User: The target is 7,8-dihydroneopterin aldolase from unclassified Bacteroidota.

Target sequence: MGLIEIEDIEVFAYHGCTESEKIIGGNFIVDISYKYNSAKAEENDDITLAVNYQDITNIAREEMRQTSNLIEHVCKRIFDKIKLKYNKNISYLKVTISKKNPPVGGFVKNVKFTKEENI

Starting minibinder: SPYSPEELARLVREAVEAAEYAAAHSGDLEELIYHLHRLDHVMDETDDEDQWYAANRAYLLALARFDEVLQ

Here is the predicted structure of the unmutated complex.
């Protein structure tokens, strides 16, 4: 089993519960990790035998462009879409959404939500 | 970071002062959005806790004004 980590997918987006958040927007980070049986891809140097991290990154970006009220909700949409497309190929999936500099008062650089499952 | 510590300190101070002035005087949503995004940028760039707090405090003031104008 091999582990792929896609770190620091930076997205400007409008997720939030308030009207102001949906107009102002803010900076978000998506992190994705998955495991798959990589032995054949490792041996043969063949991208068709791999679970393509570019496709997974594109799913995350596309879903982040669609506004949600909660970071939990957009995280679930990304998680479920990846799981649906790759459930036969991956054995582990983790998706983390980070909202940077949330307006919560006090020194809080980010708030994160993670969805993680063995598949 | 593309900024020297001295340059970043100046950028933070300028962003904070301009945003505090706009929060007190502006009734223009587009102007307030500009300041909010500018503060977000400097908060992202700084590793200095005092600079971050100053920018975040100004952000909350400008956000409160934005909410007031939006009503």
């Amino acid at each position: 089993m091999g582990l792929i980590e896609i770190e620091d997918i930076e997205v400007f987006a409008y997720h939030g519960c308030t009207e102001s958040e949906k107009i102002i927007g803010g900076n978000f980070i998506v992190d994705i990790s998955y495991k798959y049986n990589s032995a054949k891809a490792e041996e043969n140097d063949d991208i068709t035998l791999a679970v393509n991290y570019q496709d997974i990154t594109n799913i995350a970006r596309e879903e982040m462009r669609q506004t949600s009220n909660l970071i939990e909700h957009v995280c679930k949409r990304i998680f479920d879409k990846i799981k649906l497309k790759y459930n036969k190929n991956i054995s582990y999936l983790k998706v983390t959404i980070s909202k940077k500099n949330p307006p919560v008062g006090g020194f809080v650089k980010n708030v994160k939500f993670t969805k993680e499952e063995n598949i | 970071s593309p900024y020297s510590p001295e340059e970043l300190a100046r950028l933070v101070r300028e962003a904070v002062e301009a945003a505090e002035y706009a929060a007190a005087h502006s009734g223009d949503l587009e102007e307030l959005i500009y300041h909010l995004h500018r503060l977000d940028h400097v908060m992202d760039e700084t590793d200095d806790e005092d600079q971050w707090y100053a920018a975040n405090r100004a952000y909350l003031l400008a956000l409160a004004r934005f909410d007031e104008v939006l009503q």

Reply: Every structure and outcome here is predicted, and none is measured.

User: The binder swap I33D would impair recognition of the target. True?

Reply: True, predicted recognition is greatly impaired. The binder's I33, on helix 2, only grazes the target's I23 and I24, yet with aspartate no reliable binding position emerges. A charge probably sits badly beside those nonpolar side chains. The starting design remains the parent sequence.

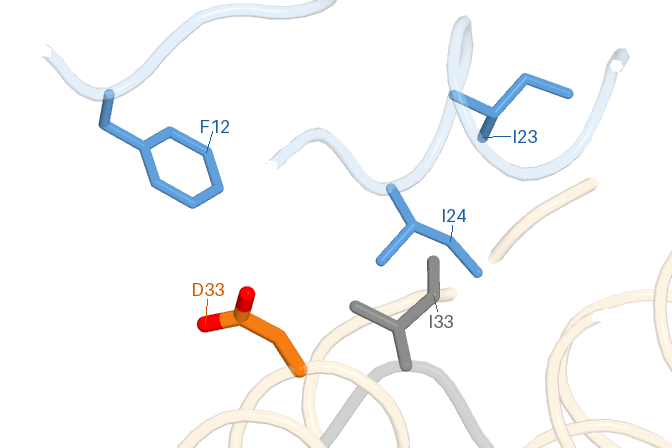
I33D near the target's F12, I23 and I24, with the old side chain gray, the new one orange and target residues blue. Here and below, any dashes link polar atoms that lie close in one sampled model; only those that persist from model to model count as bonds in the text.

User: Should I expect L36F with Y53L to leave binding intact, or change it?

Reply: Expect it to change, much for the worse. On binder helix 2, F36 keeps leucine's contact with the target's I24. On helix 3, L53 still meets the target's F107 but loses tyrosine's hydrogen bond to that backbone and its contact with G106. The binder's M43 and T46 also lose backbone bonds to the target's K109. Neither swap is kept.

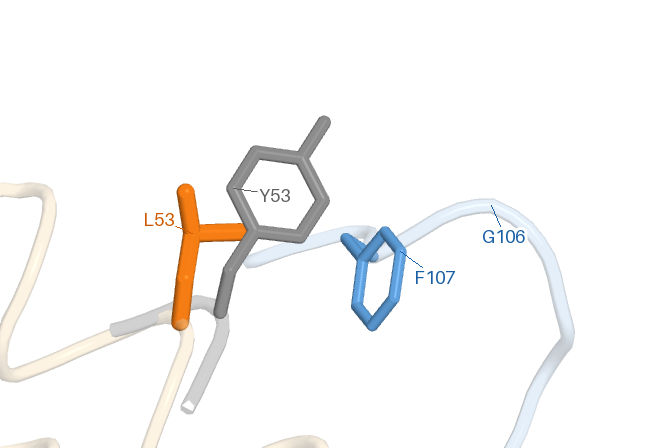
Y53L beside the target's G106 and F107.

User: Does Y59R with L70P give better predicted affinity than the parent sequence has?

Reply: No, far poorer predicted affinity. On binder helix 3, Y59 brushes the target's I24 and P103, while L70 rests against its E19 and I23. The variant has no dependable placement. Proline may distort the helix, but this round cannot separate the swaps.

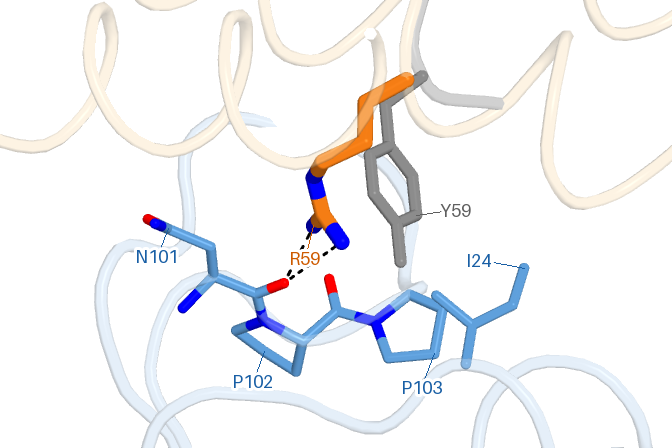
Y59R near the target's I24, N101, P102 and P103.

User: Could you check whether Y59V with L70E gives the target a stronger partner?

Reply: No, a much weaker one is predicted. Valine shrinks a lightly engaged side chain, and glutamate puts an acid where the binder's L70 meets the target's E19. Repulsion is plausible, though the complex is too uncertain to show it.

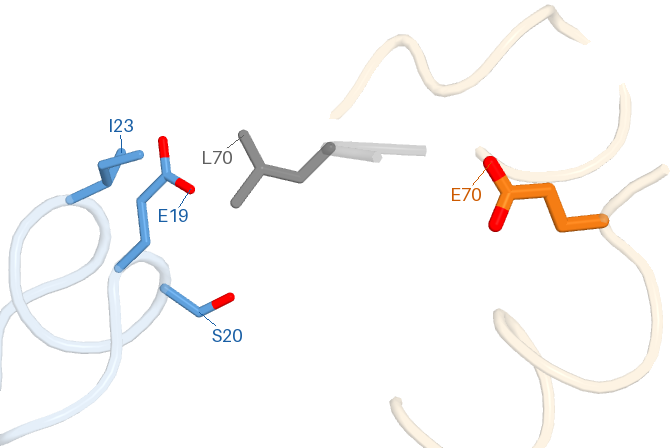
L70E, laid onto the parent sequence's pose, near the target's E19, S20 and I23.

User: What is your verdict on E49R with L70N: a help, a hindrance, or neither?

Reply: A major hindrance to predicted binding. The binder's E49, on helix 3, lies against the target's F107. These swaps reverse that residue's charge and make binder position 70 polar, and no clear binding arrangement remains to show which matters more.

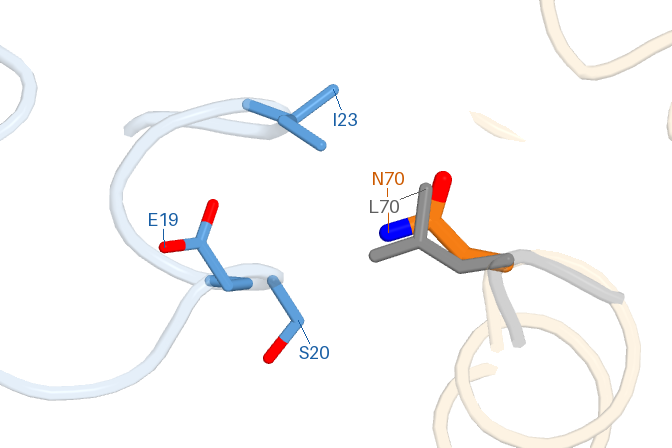
L70N near the target's E19, S20 and I23.

User: Any binding penalty from Y59E with F66W?

Reply: Yes, a heavy predicted penalty. The binder's F66, on helix 3, nestles against the target's S20, I23 and I24. Tryptophan may be too bulky there, or the binder's new E59 may suit its nonpolar surroundings poorly. The variant cannot be placed reliably, so both explanations stay open.

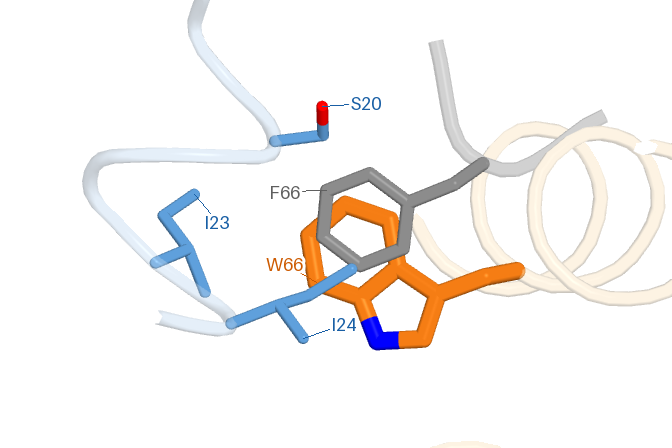
F66W beside the target's S20, I23 and I24.

User: E49K with L63S would impair recognition. True?

Reply: True, modelled recognition suffers badly. The binder's E49 leans on the target's F107, and L63, also on binder helix 3, skims the target's S20, I24 and P103. Serine may remove useful nonpolar cover, but there is no trustworthy complex to confirm it.

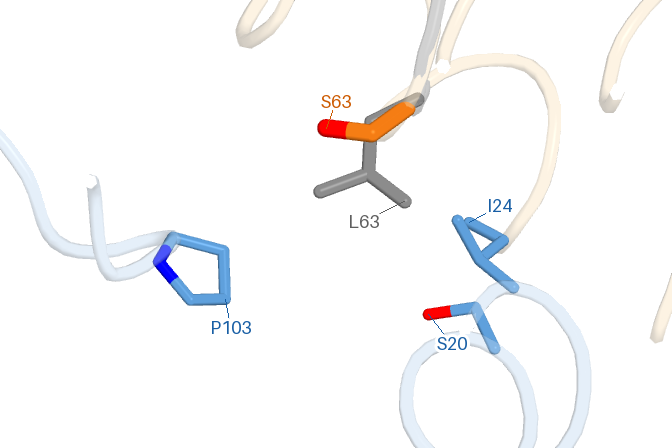
L63S near the target's S20, I24 and P103.

User: Should I expect D44T with E49W to leave binding intact, or change it?

Reply: Expect a change for the better. On binder helix 2, position 44 trades a salt bridge with the target's K100 for a hydrogen bond to its N101. The binder's W49 offers the target's F107 an aromatic ring, plausibly a better match than glutamate.

Elsewhere, the binder's D40 gains a bond to the target's N27, while some contacts with its G106 and K109 go. Neither swap earns sole credit, and both enter the parent sequence.

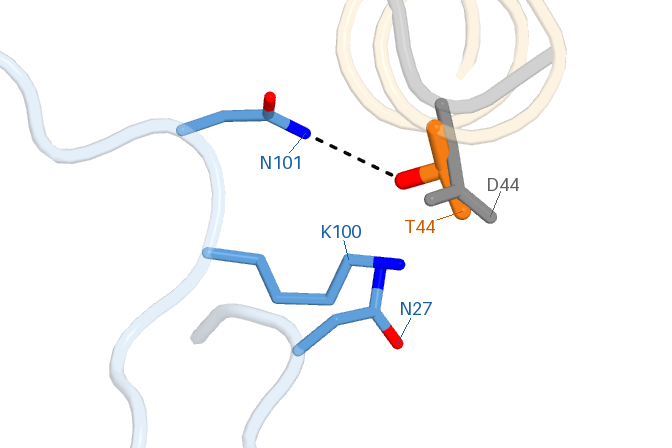
D44T near the target's N27, K100 and N101.

User: Does W52Y give better predicted affinity than this parent sequence has?

Reply: Yes, better predicted affinity. On binder helix 3, tyrosine keeps tryptophan's hydrogen bond to the target's N101 and its packing against F107 and K109. It also settles against N101 and G106 and bonds to the V108 backbone, so the smaller, hydroxyl-tipped ring seems to fit this loop better.

The binder's M43 and T44 gain backbone bonds to the target's K109, and its N56 meets the target's G105. Y52 is carried forward.

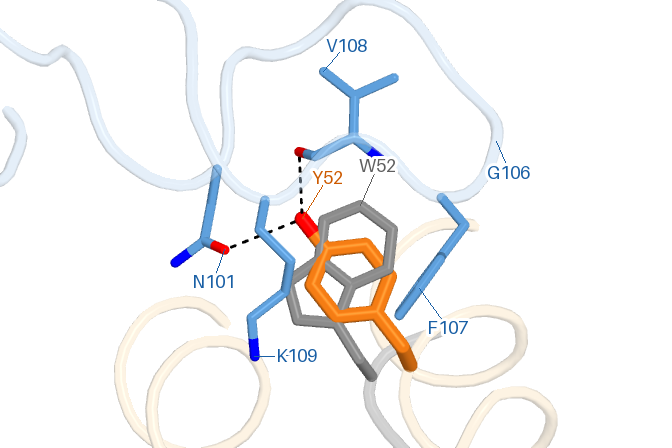
W52Y among the target's N101, G106, F107, V108 and K109.

User: Could you check whether L70E alone gives the target a stronger partner?

Reply: No, a far weaker one, by prediction. Leucine's packing against the target's E19 and I23 gives way to a negative charge close to E19. Lost nonpolar contact and repulsion probably both contribute.

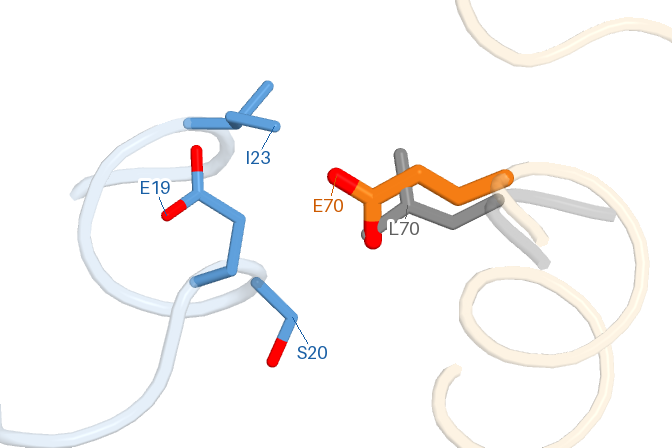
L70E beside the target's E19, S20 and I23.

User: And your verdict on L70N alone: help, hindrance, or neither?

Reply: A large predicted hindrance. The binder's N70 hardly reaches the target's E19 and I23, where leucine sits snugly. Asparagine is neutral, which suggests that losing the packing is costly even without repulsion.

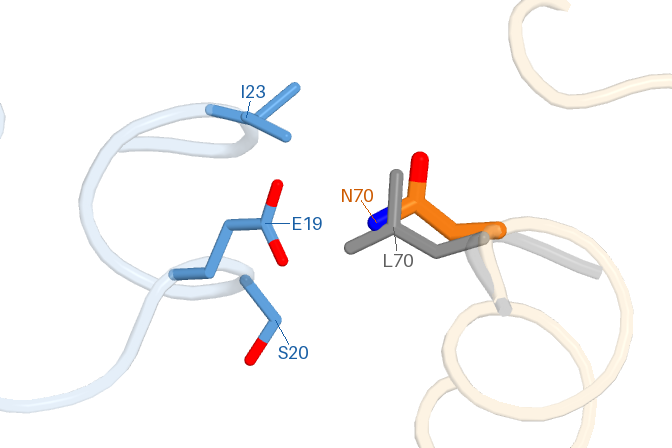
L70N beside the target's E19, S20 and I23.

User: Any binding penalty from M43R with W49E?

Reply: Yes, a steep computed penalty. On binder helix 2, R43 keeps methionine's contact with the target's N101 and bonds to its backbone, but the backbone bond to the target's K109 goes. The binder's E49 loses tryptophan's hold on the target's F107. Either loss could matter.

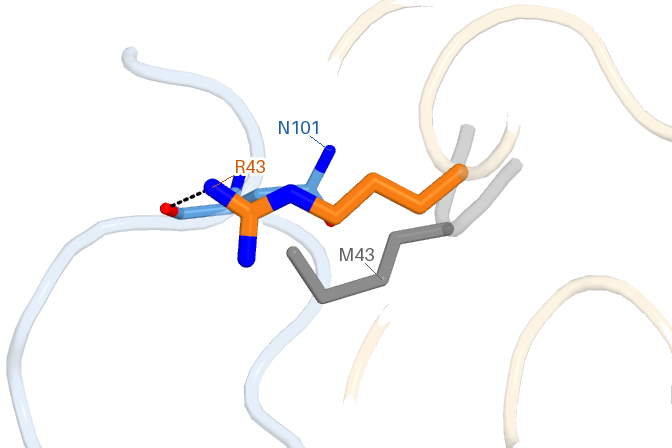
M43R beside the target's N101.

User: L36E with L70A would impair recognition. True?

Reply: True, predicted recognition falls sharply. The binder's L36 covers the target's I24, and its L70 the neighbouring I23. Charging one leucine and shortening the other probably weakens this hydrophobic patch, though the variant's position is too uncertain to read new contacts.

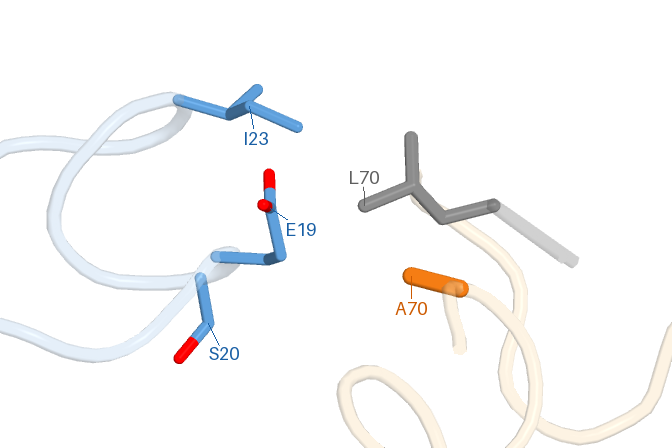
L70A near the target's E19, S20 and I23.

User: Should I expect Y53R with N56S to leave binding intact, or change it?

Reply: Expect it to change for the better. On binder helix 3, R53 touches the target's G106 as tyrosine does. The shorter S56 gives up asparagine's packing on the target's G105 and its bond to the G106 backbone, while the binder's Y59 settles onto the target's P103. These contacts don't clearly explain the gain. Both swaps join the parent sequence.

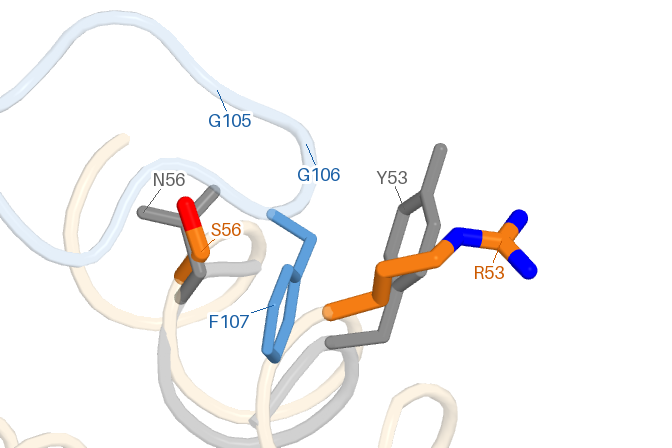
N56S and Y53R near the target's G105, G106 and F107.

User: Does L70S give better predicted affinity than the updated parent sequence has?

Reply: No, much poorer predicted affinity. Serine seems too small and polar to replace leucine against the target's E19 and I23, and it makes no lasting contact. The binder's T44 and T46 also lose their backbone bonds to the target's K109.

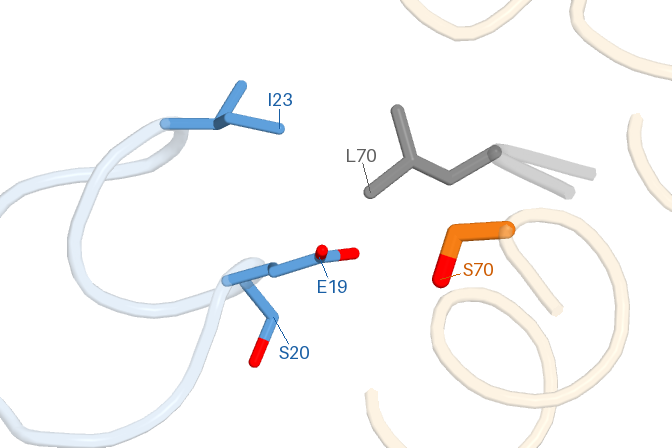
L70S near the target's E19, S20 and I23.

User: Could you check whether Y52T with L70F makes a stronger partner?

Reply: No, a far weaker one is computed. The binder's F70 preserves contact with the target's E19 and I23. Its T52, however, retains only the target's F107 from tyrosine's broad network, and the binder's backbone bonds to the target's K109 vanish. That points toward Y52T, without clearing L70F.

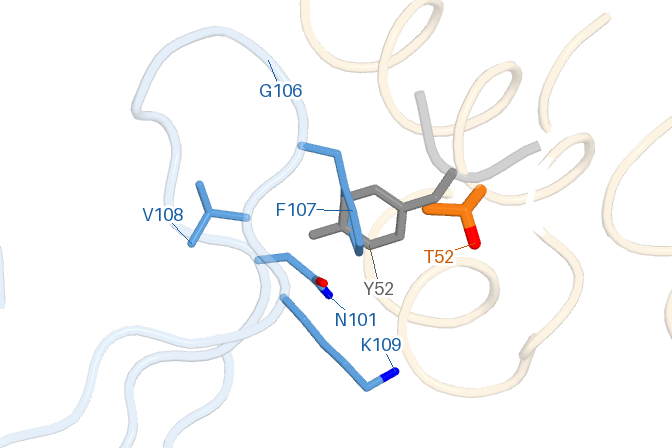
Y52T among the target's N101, G106, F107, V108 and K109.

User: Your verdict on H37N with D40A: help, hindrance, or neither?

Reply: A severe hindrance to modelled binding. On binder helix 2, H37 lies against the target's F12 and bonds to its I24 backbone, while D40 bonds to the target's N27 and N101. Asparagine lacks the ring, and alanine's side chain cannot hydrogen-bond. Either could explain why no convincing complex forms.

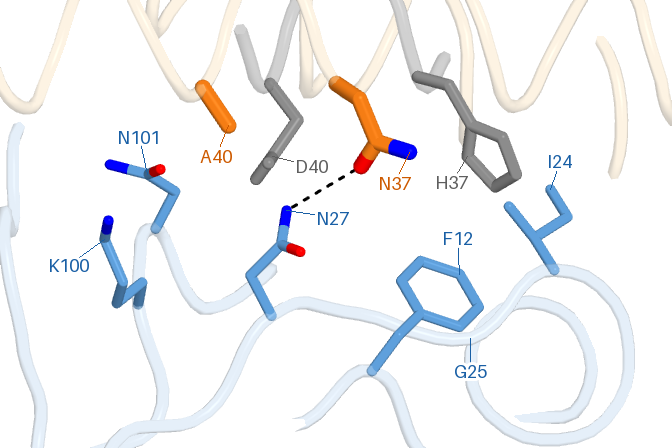
D40A and H37N near the target's F12, I24, N27 and N101.

User: Any binding penalty from S56K?

Reply: Yes, a large predicted penalty. Where the binder's S56 only skims the target's G105 and G106, lysine bonds to the target backbone at P102, V104 and G106 and touches F107. But the binder's Y52 loses its bond to the target's N101, and its T44 and T46 lose theirs to the target's K109. The long side chain may gain its contacts by displacing more useful ones.

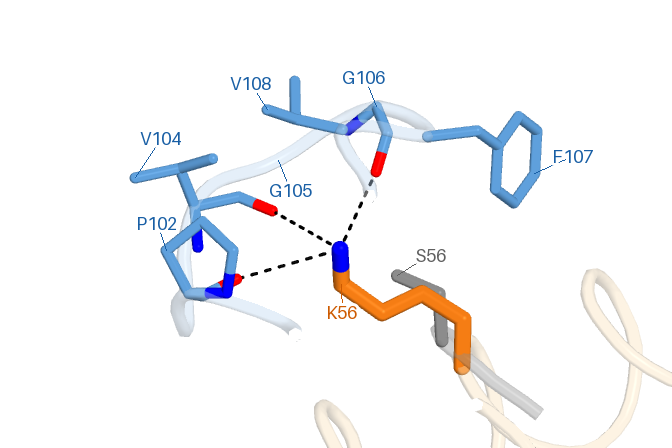
S56K beside the target's P102, V104, G106 and F107.

User: Which design is best overall?

Reply: The one carrying D44T, E49W, W52Y, Y53R and N56S, which is predicted to be far better than the start.

Final sequence: SPYSPEELARLVREAVEAAEYAAAHSGDLEELIYHLHRLDHVMTETDDWDQYRAASRAYLLALARFDEVLQ

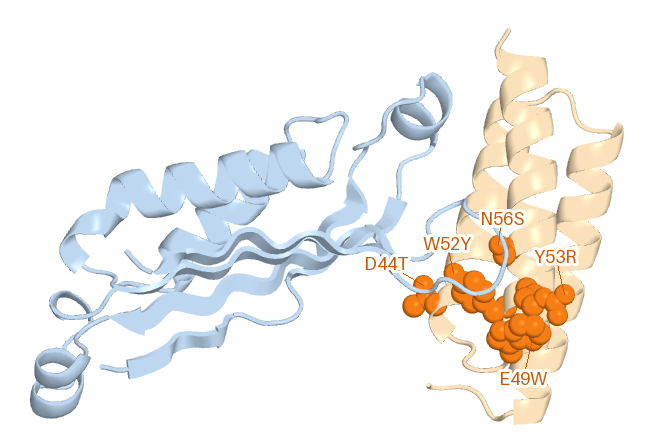
The whole final complex, with the target pale blue, the binder pale orange and side chains that differ from the start as orange spheres.

User: What does this target want from a binder?

Reply: The predictions favor hydrophobic cover for the target's helix around I23 and I24, supplied by the binder's L36, F66 and L70. The evidence is clearest for L70, where acidic and small polar replacements each cost heavily.

Along the target's loop from N101 to K109, they favor tyrosine at binder position 52, which both packs and hydrogen-bonds. The binder's T44 with W49, and R53 with a small S56, are supported as pairs. Its H37 and D40 provide polar links to the target's I24 backbone, N27 and N101, while its Y59 and L60 cover the target's P103.

They disfavor acids at binder positions 33 and 70, and lysine at 56, where added hydrogen bonds come at the apparent expense of existing ones.